The surface this nanobody covers is mostly helical, with a greasy stretch flanked by charged and polar residues, and a few loops and a strand at its edge. It belongs to a type I restriction-modification DNA specificity domain-containing protein from Bacteroidota, a family whose specificity subunits recognise the DNA sequence to be acted on. The sequence shown may be one domain of the protein.

Target sequence: MNLNRKIKLKDIADVFSGIYERTDPAGNILYLQTKDCSNSIATKYASRVFPTPKAQKNLLQNNDILFACKGTNYLCLTYKQEEDAVASTSFFVIRVKSDKVLPEYLCWFLRQPATKNYFKTFQTGSATPLIRKQNVEELEINIPELHTQTLIVKIDELSQREKHLQETIIKRKELIIKQLLMNKTI

Starting nanobody: QVQLQESGGGLVQAGGSLRLSCAASGRTSSIYAVGWFRQAPGTEREFVAAIVVSSGTAYYADSVKGRFTISIDKAKNTVYLQMNSLKPEDTAVYYCAALVSLGLLTYQSYWGQGTQVTVSS

Structure prediction before any mutation:
Amino acid sequence: MNLNRKIKLKDIADVFSGIYERTDPAGNILYLQTKDCSNSIATKYASRVFPTPKAQKNLLQNNDILFACKGTNYLCLTYKQEEDAVASTSFFVIRVKSDKVLPEYLCWFLRQPATKNYFKTFQTGSATPLIRKQNVEELEINIPELHTQTLIVKIDELSQREKHLQETIIKRKELIIKQLLMNKTI
Amino acid sequence: QVQLQESGGGLVQAGGSLRLSCAASGRTSSIYAVGWFRQAPGTEREFVAAIVVSSGTAYYADSVKGRFTISIDKAKNTVYLQMNSLKPEDTAVYYCAALVSLGLLTYQSYWGQGTQVTVSS
């Protein structure tokens, strides 16, 4: 029986804090905030920043993980590079550095309730939540072989896609029912 | 530990059908999900379909959706892949994989030896 290998996140990824930059609609670099993230990263209404040296130094790379674990927003998404972007201070940026770990697997692991509970332990009893980069780096992760990671990721991706479609259908049915009821009430 | 045995591969003309079987033995009660993957020469192994054992919920790659159906016979511990409207690009070795939960976010996969599917034009 093969057991998963436990390692610390820092052993397989680099962790960076998001940055602060002054936004301006004339900028050509996307400034990604938690409002732009839900099931996916929505860039249409994202703020923009100028290509300052700080912004250029902190450009996101393909498959970087945007991880928000502070405050009320808890989410984890992989970034697919289509335009230059930087992450706001609401995120940690996690960059996988091992070919034994899929970024999507790490993102799935970070979304699990047990992982969310791990991060809650640093917020309990504090008026100001103080989740630091070190807390992310010291997270222990179960790393199965790559084919197992692939199977987990595929089931999760398709499950989330189906859940989103079901939610959309329910919302559309609710709108149709409301319209029908309004038409019948005269 | 879980052992998987695929069967049902073969040669078929385009537009035809095949049904693949994946028989599981050993400690099958811990299987969370069963999936099918395929690999053509010179390519990476790609996801085809999966089924969650407890719910029977099925998932499909976009390339096979509407043509392939995955199902499970829990009494026989066997998962089936019904492949209809086969195309030459479906030609590959098809592998069955079981995802076993070991608890505490720990998973192990087990793989069969594969079965060849060849679709002639």

Residues are numbered sequentially along each chain. On the target, the helical part of the site includes Trp108, Phe109, Leu151, Ile152, Lys154, Ile155, Leu158 and Arg161. Asn142 sits in a strand, while Asn4 and Gln112 sit in loops. The starting binder reaches this surface largely through CDR3: Leu99 packs on Leu151 and Ile152, Leu105 on Phe109 and Gln112, and Tyr107 on Trp108 and Ile152, while Ser109 hydrogen-bonds to Thr148. CDR2 adds Tyr59, and the framework adds Phe37, Phe47 and a salt bridge from Asp62 to the target's Arg161. All structures and binding outcomes here are computed estimates, and only experiments could confirm them.

Each variant below is built on the best design so far, the parent, and compared with it.

Is predicted binding to the target preserved, improved or reduced following Tyr59→Trp together with Ala97→Tyr? In the parent, Tyr59 in CDR2 packs on the target's Leu158 and Ser159, while Ala97 in CDR3 only grazes Leu151. Reduced, according to the model, so the parent stays. Trp59 now reaches Leu151, Lys154, Ile155 and Leu158, and Tyr97 packs on Leu151 and hydrogen-bonds to Thr148. Yet Phe47 loses Lys154, Leu99 loses Ile152, and Ser109 loses its side-chain hydrogen bond to Thr148. Perhaps the added bulk disturbs neighbours that were already well placed; the pair can't be separated here.

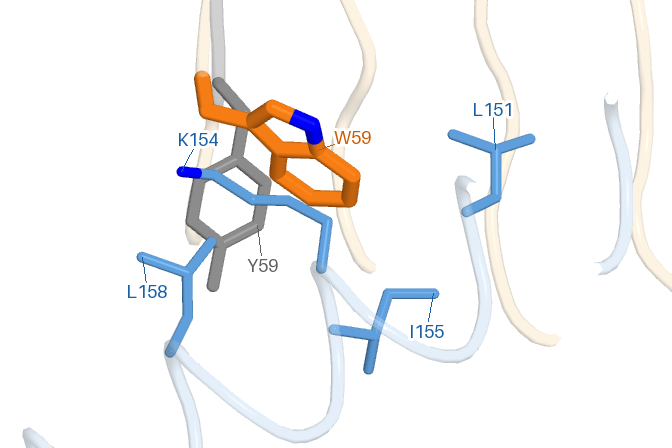
Tyr59→Trp, with the old side chain in gray, the new one in orange and the target's Leu151, Lys154, Ile155 and Leu158 in blue. Each close-up shows one of several predicted models, with close polar atoms joined by dashes; only those that persist from model to model count as bonds in the text.

What's the verdict on Gln108→Asp? Gln108, in CDR3, makes only glancing contact with the target's Leu3, Asn4 and Thr148. Beneficial, by prediction, and Asp108 is carried forward. The contacts don't explain it: Asp108 touches less than Gln108 did, just grazing Thr148. The clearest chemical difference is the new negative charge, which may suit this edge of the site.

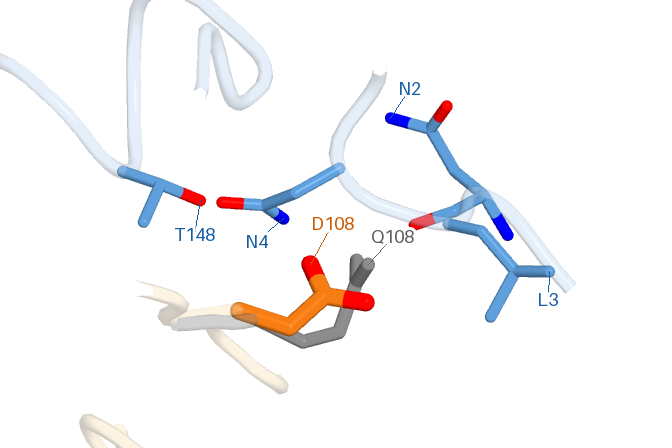
Gln108→Asp near the target's Leu3, Asn4 and Thr148, with Asn2 also drawn.

Should I expect Leu105→Ile plus Asp108→Glu to boost binding? Leu105, in CDR3, packs on the target's Phe109, Gln112 and Ala114, and its backbone hydrogen-bonds to Asn142. Asp108 just brushes Thr148. No, a decline is predicted, and both changes are dropped. Ile105 keeps the same packing but loses the backbone hydrogen bond, while Glu108 still only brushes Thr148. Isoleucine's branching close to the backbone may fit less well here, though with two changes made at once, that remains a suspicion.

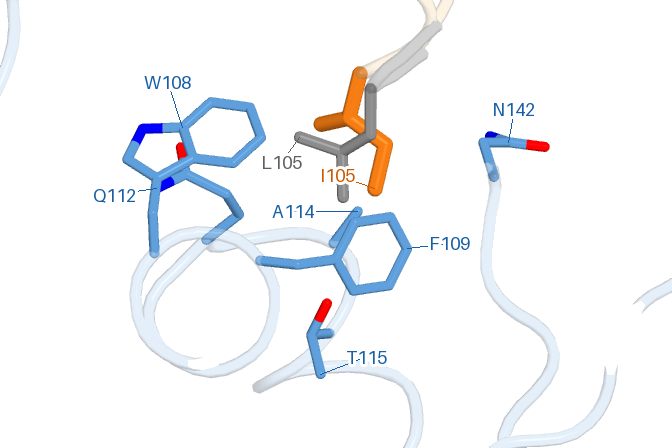
Leu105→Ile beside the target's Phe109, Gln112, Ala114 and Asn142.

Is Leu105→Asp something I'd regret ordering, binding-wise? The parent still has Leu105, with its packing on Phe109, Gln112 and Ala114 and its backbone hydrogen bond to Asn142. Probably; binding is predicted to get worse, and Leu105 stays. Asp105 touches Gln112 and Pro113 but loses Phe109, Ala114 and the hydrogen bond to Asn142. Phe37 gains contact with Thr150, evidently not enough to compensate. A short, charged side chain is likely a poor substitute for a greasy one against Phe109.

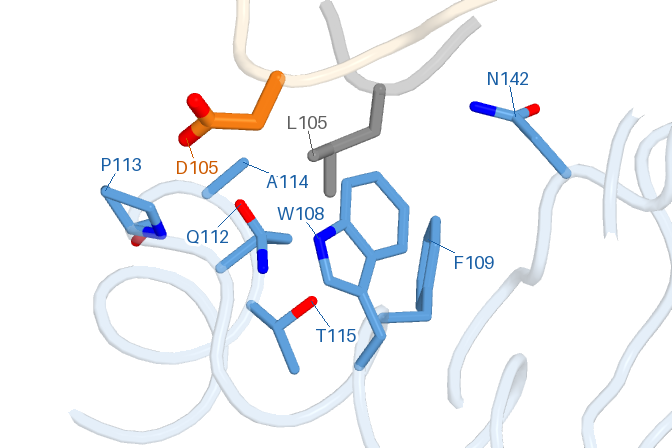
Leu105→Asp beside the target's Phe109, Gln112, Pro113, Ala114 and Asn142.

Is the variant with Leu105→Ile and Tyr107→Leu predicted to strengthen or weaken binding to the target? Leu105 has the contacts just described, and Tyr107, also in CDR3, packs on the target's Trp108 and Ile152. It is predicted to weaken binding, so neither change is kept. Both new residues hold on to the old packing partners, but Ile105 again lacks the backbone hydrogen bond to Asn142. Further off, the salt bridge between Asp62 and the target's Arg161 disappears, and new framework contacts with Thr150 and His147 don't make up for it. Losing those polar links may be the cost, but the pair hides which change is responsible.

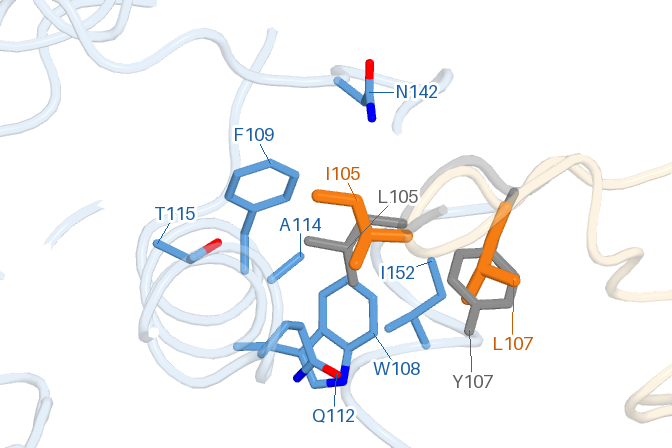
Leu105→Ile and Tyr107→Leu near the target's Trp108, Phe109, Asn142 and Ile152.

Is predicted binding preserved, improved or reduced following Tyr107→Ser? This time Tyr107 changes alone, giving up a large aromatic side chain that packs on the target's Trp108 and Ile152. Reduced, and by a large margin in the model; the parent keeps its tyrosine. Ser107 merely grazes Pro144, Thr148 and Ile152, and the contact with Trp108 is gone. Serine is probably too small and too polar to fill the space beside those greasy residues.

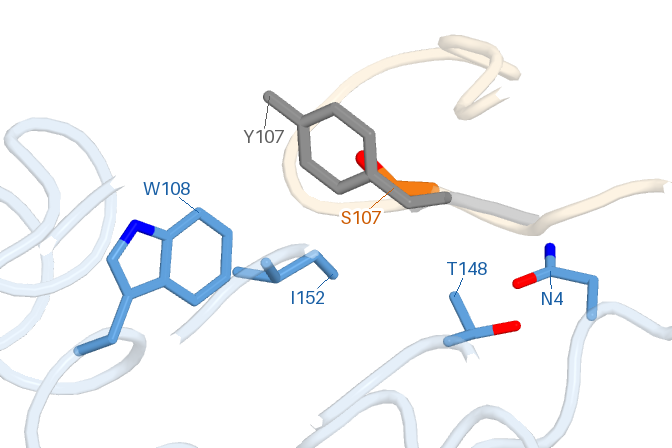
Tyr107→Ser near the target's Trp108, Thr148 and Ile152.

What's the verdict on Val52→Ile combined with Thr106→Ile? Val52, in CDR2, has no steady contact with the target, whereas Thr106, in CDR3, hydrogen-bonds to Asn142 through its side chain. Beneficial, by prediction, and both isoleucines join the parent. Ile52 now just reaches Ile155, and Ile106 trades the hydrogen bond for packing on Asn4. Nearby, Leu105 gains Trp108 but loses Ala114, and Trp111 lets go of His147. Extra greasy surface may be what helps, though this variant can't say which isoleucine matters more.

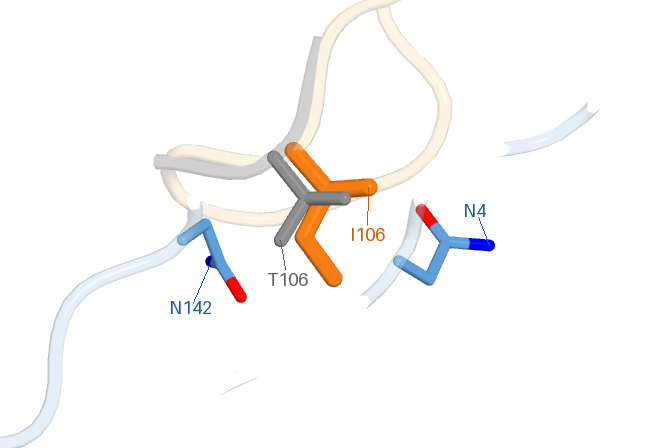
Thr106→Ile beside the target's Asn4 and Asn142.

Should I expect Ser109→Pro to boost binding? Ser109, near the end of CDR3, packs on the target's Thr148 and hydrogen-bonds to it through both backbone and side chain, with a further side-chain hydrogen bond to His147. No, expect a decline, and a steep one by prediction; Ser109 remains. The model can't place this variant on the target with any confidence, so there are no new contacts to read. Proline has no hydroxyl to replace serine's, which may be part of the problem.

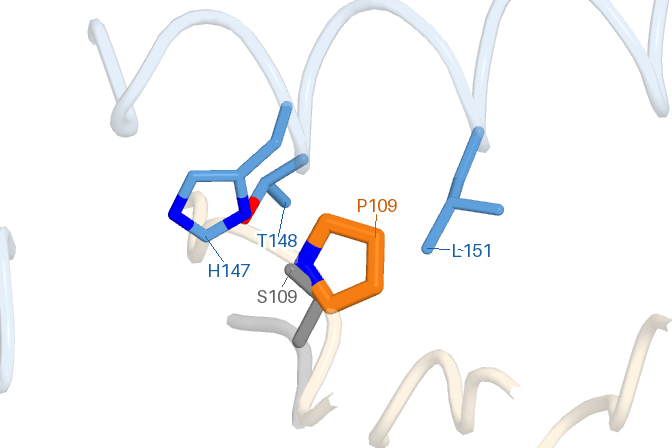
Ser109→Pro, with the variant laid onto the parent's pose, near the target's His147, Thr148 and Leu151.

Is Ala33→Tyr something I'd regret ordering, binding-wise? Ala33 sits in CDR1 and only grazes the target's Ile155. No; it is predicted to improve binding, and Tyr33 becomes part of the parent. The new side chain packs on Leu151 and Ile155 and hydrogen-bonds to the backbone of Leu151, while Tyr59 also picks up Ile155. Tyrosine likely suits the spot because it offers both a broad ring for greasy neighbours and a hydroxyl for a polar contact.

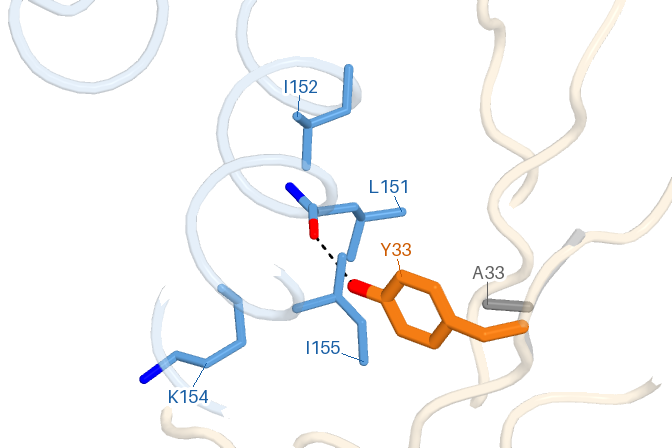
Ala33→Tyr beside the target's Leu151 and Ile155.

Is the Asp108→Glu variant predicted to strengthen or weaken binding to the target? Here the change stands alone, and in the current parent Asp108 packs on the target's Asn2. Neither; predicted binding stays about the same, and the parent is left as it was. Glu108 drops Asn2 and only skims Asn4 and Thr148, while Ser109 gains packing on Leu151. Both side chains carry a negative charge, which may be why they are interchangeable here.

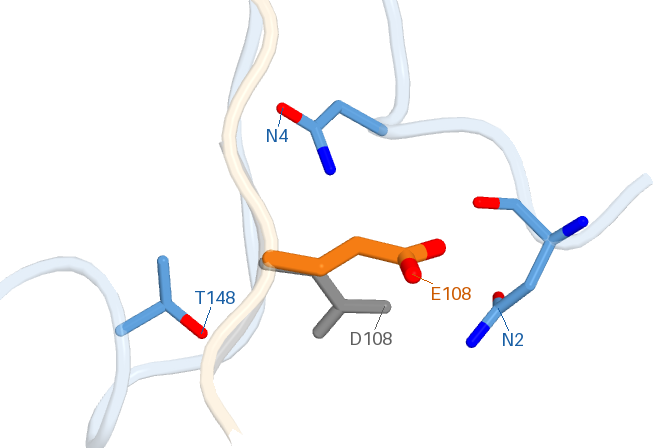
Asp108→Glu near the target's Asn2, Asn4 and Thr148.

Is predicted binding preserved, improved or reduced following Ser109→Tyr? Ser109 still packs on the target's Thr148 and hydrogen-bonds to it through backbone and side chain alike. Reduced, and heavily so in the model; the serine stays. No trustworthy placement on the target emerges, so the fate of those contacts is unknown. Tyrosine does carry a hydroxyl, but on a much bulkier side chain, so size is the likelier obstacle.

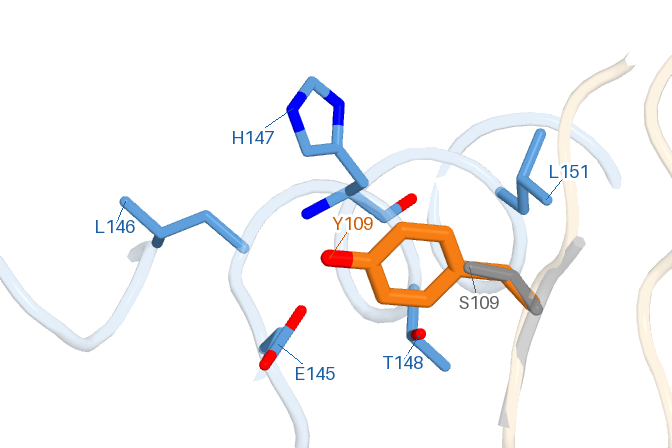
Ser109→Tyr, with the variant laid onto the parent's pose, near the target's His147, Thr148 and Leu151.

What's the verdict on Tyr33→Phe? The change removes just the hydroxyl from Tyr33, which packs on the target's Leu151 and Ile155 and hydrogen-bonds to the backbone of Leu151. Detrimental, by prediction, so Tyr33 is retained. Phe33 still packs on Ile155 but loses both the hydrogen bond and the packing on Leu151. Leu99 gains Ile155 just as Tyr59 loses it. The ring alone seems insufficient; the hydroxyl probably earns its place.

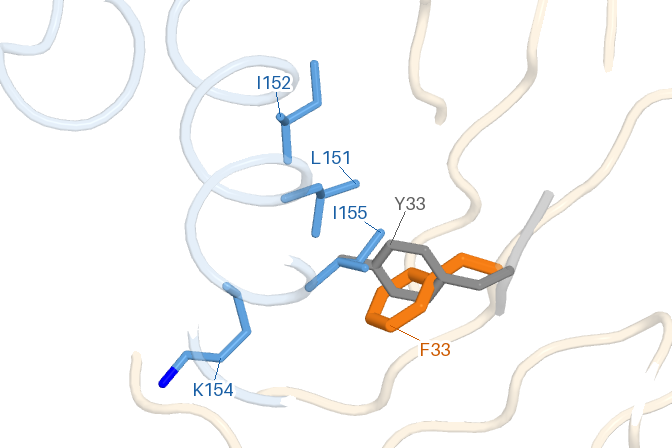
Tyr33→Phe beside the target's Leu151 and Ile155.

Should I expect Tyr107→Glu to boost binding? Tyr107 packs on the target's Trp108 and Ile152, and its backbone hydrogen-bonds to Asn4. No, expect a sharp decline, according to the model, and Tyr107 holds its position. The variant's placement is too uncertain to interpret contact by contact. Glutamate swaps an aromatic ring for a charge, likely a poor match for tryptophan and isoleucine.

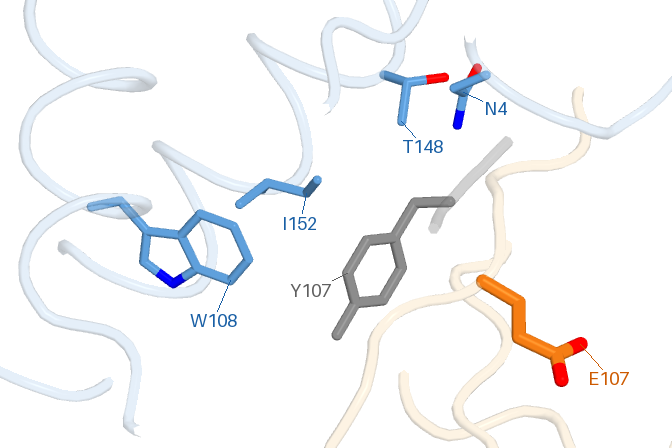
Tyr107→Glu near the target's Asn4, Trp108 and Ile152.

Is Ser109→Asn something I'd regret ordering, binding-wise? The parent's Ser109 has its packing and paired backbone and side-chain hydrogen bonds, all to the target's Thr148. Probably; binding is predicted to get much worse, and the serine is kept. Once more, the model finds no reliable way to seat the variant. Asparagine is polar too, but larger and without a hydroxyl, so polarity alone doesn't appear to be enough.

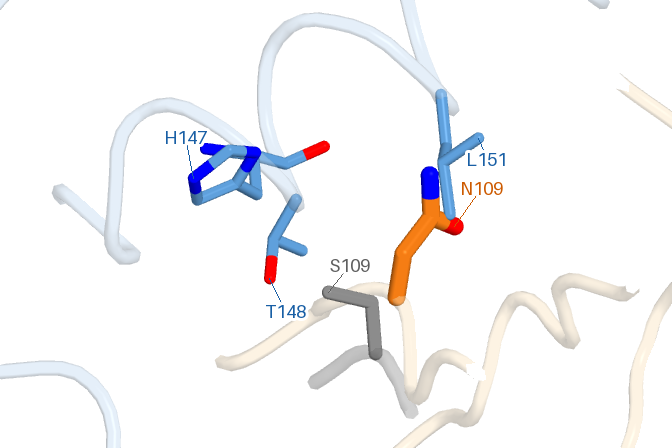
Ser109→Asn, with the variant laid onto the parent's pose, near the target's His147, Thr148 and Leu151.

Is the Leu99→Tyr variant predicted to strengthen or weaken binding to the target? Leu99, in CDR3, packs on the target's Leu151 and Ile152, in the greasy middle of the site. It is predicted to weaken binding severely, so Leu99 stays. The predicted complex is too unsure to show where Tyr99 would go. The larger, more polar side chain may simply not fit where leucine does.

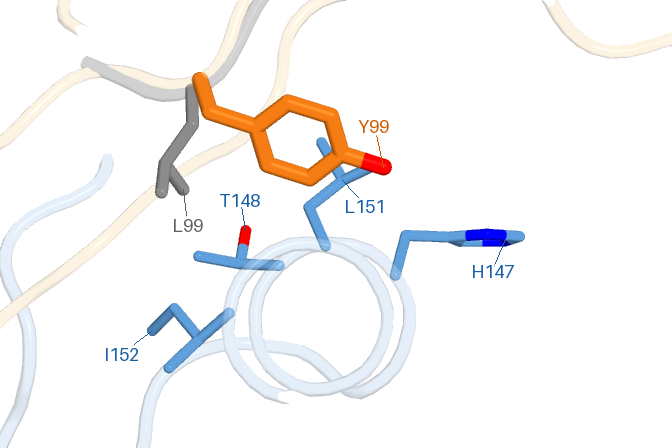
Leu99→Tyr, with the variant laid onto the parent's pose, near the target's Leu151 and Ile152.

Is predicted binding preserved, improved or reduced following Ile52→Met? Ile52, in CDR2, now packs on the target's Ile155. Reduced, in the model's estimate, and Ile52 is kept. Met52 makes no steady contact with the target. Tyr33 also loses its hydrogen bond and packing at Leu151, and Tyr59 loses Ile155, while Leu104 gains Ala114. Methionine is greasy too, but longer and more flexible, which may make it a less dependable partner here.

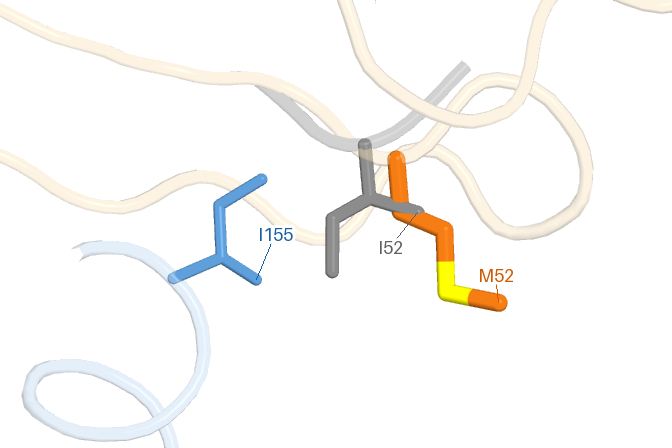
Ile52→Met beside the target's Ile155.

What's the verdict on Ile106→Asn? Ile106, in CDR3, packs on the target's Asn4. Neutral, by prediction, so the parent doesn't change. Asn106 keeps that packing and adds a side-chain hydrogen bond to Asn142, and the backbone of Leu104 also hydrogen-bonds to Asn142. Against that, Leu105 loses Trp108. The polar gains and the greasy loss may roughly cancel.

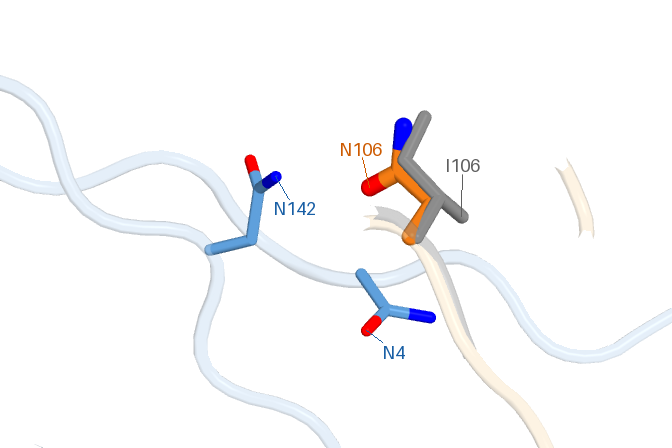
Ile106→Asn beside the target's Asn4 and Asn142.

Should I expect Ile106→Val to boost binding? The starting contact is the same, Ile106 packing on the target's Asn4. No, expect no change, according to the prediction, and the isoleucine remains. Val106 packs on Asn4 as well. The two side chains are similarly greasy and differ little in size, which likely explains the tie.

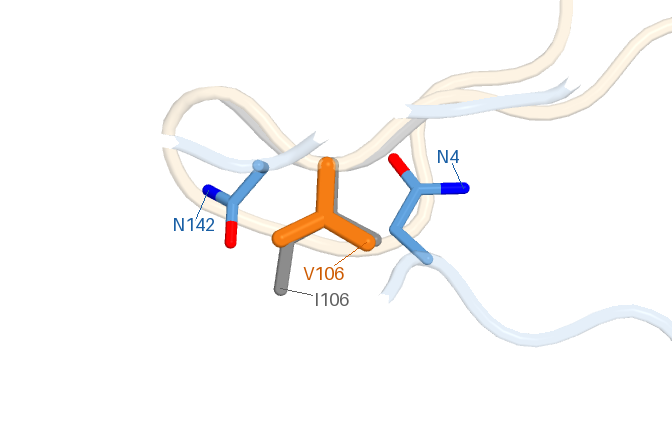
Ile106→Val beside the target's Asn4 and Asn142.

The best design is therefore the parent that emerged with Ala33→Tyr, which also carries Val52→Ile, Thr106→Ile and Gln108→Asp. It is predicted to bind far better than the starting nanobody, and its modelled interface is confident.

Final nanobody: QVQLQESGGGLVQAGGSLRLSCAASGRTSSIYYVGWFRQAPGTEREFVAAIIVSSGTAYYADSVKGRFTISIDKAKNTVYLQMNSLKPEDTAVYYCAALVSLGLLIYDSYWGQGTQVTVSS

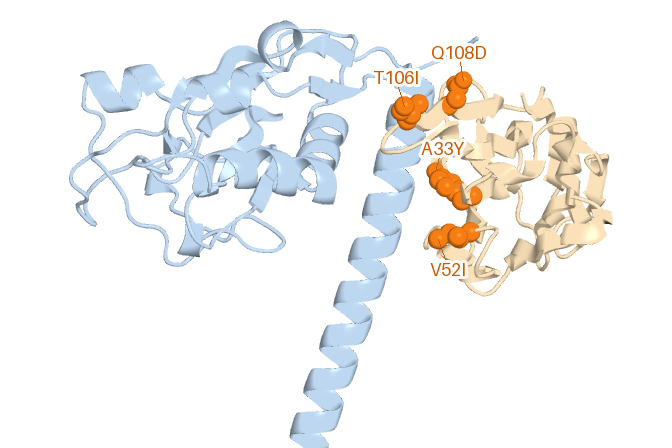
The whole final complex, with the target in pale blue, the binder in pale orange and the side chains that differ from the start shown as orange spheres.

What does this target want from a binder? The predictions favor a greasy core with a few well-placed polar contacts. In CDR3, keep leucine at 99 against the target's Leu151 and Ile152, where tyrosine fares far worse. Leucine is also the favored choice at 105, beside Phe109; aspartate is worse there, and isoleucine appears only in losing pairs, so its own effect is unsettled. Position 107 calls for a large aromatic side chain against Trp108 and Ile152. Serine and glutamate fail badly, and leucine was tried only as part of a losing pair.

Position 109 looks the least forgiving. Its small serine meets Thr148, and proline, tyrosine and asparagine are all predicted to cost a great deal. Position 108 seems to prefer a negative charge, with aspartate and glutamate about equal, though the contacts don't show why. Position 106 is tolerant: isoleucine, valine and asparagine come out level.

From the other loops, tyrosine at 33 is favored for both its ring and its hydroxyl, which together serve Leu151 and Ile155. At 52, isoleucine is preferred over methionine; its advantage over valine is less certain, because that change came paired with the one at 106. Keeping Tyr59 and Ala97 is the cautious choice, since enlarging both together is predicted to hurt. Above all, the predictions advise against putting charge where the target is greasy, or bulk where a small side chain already fits.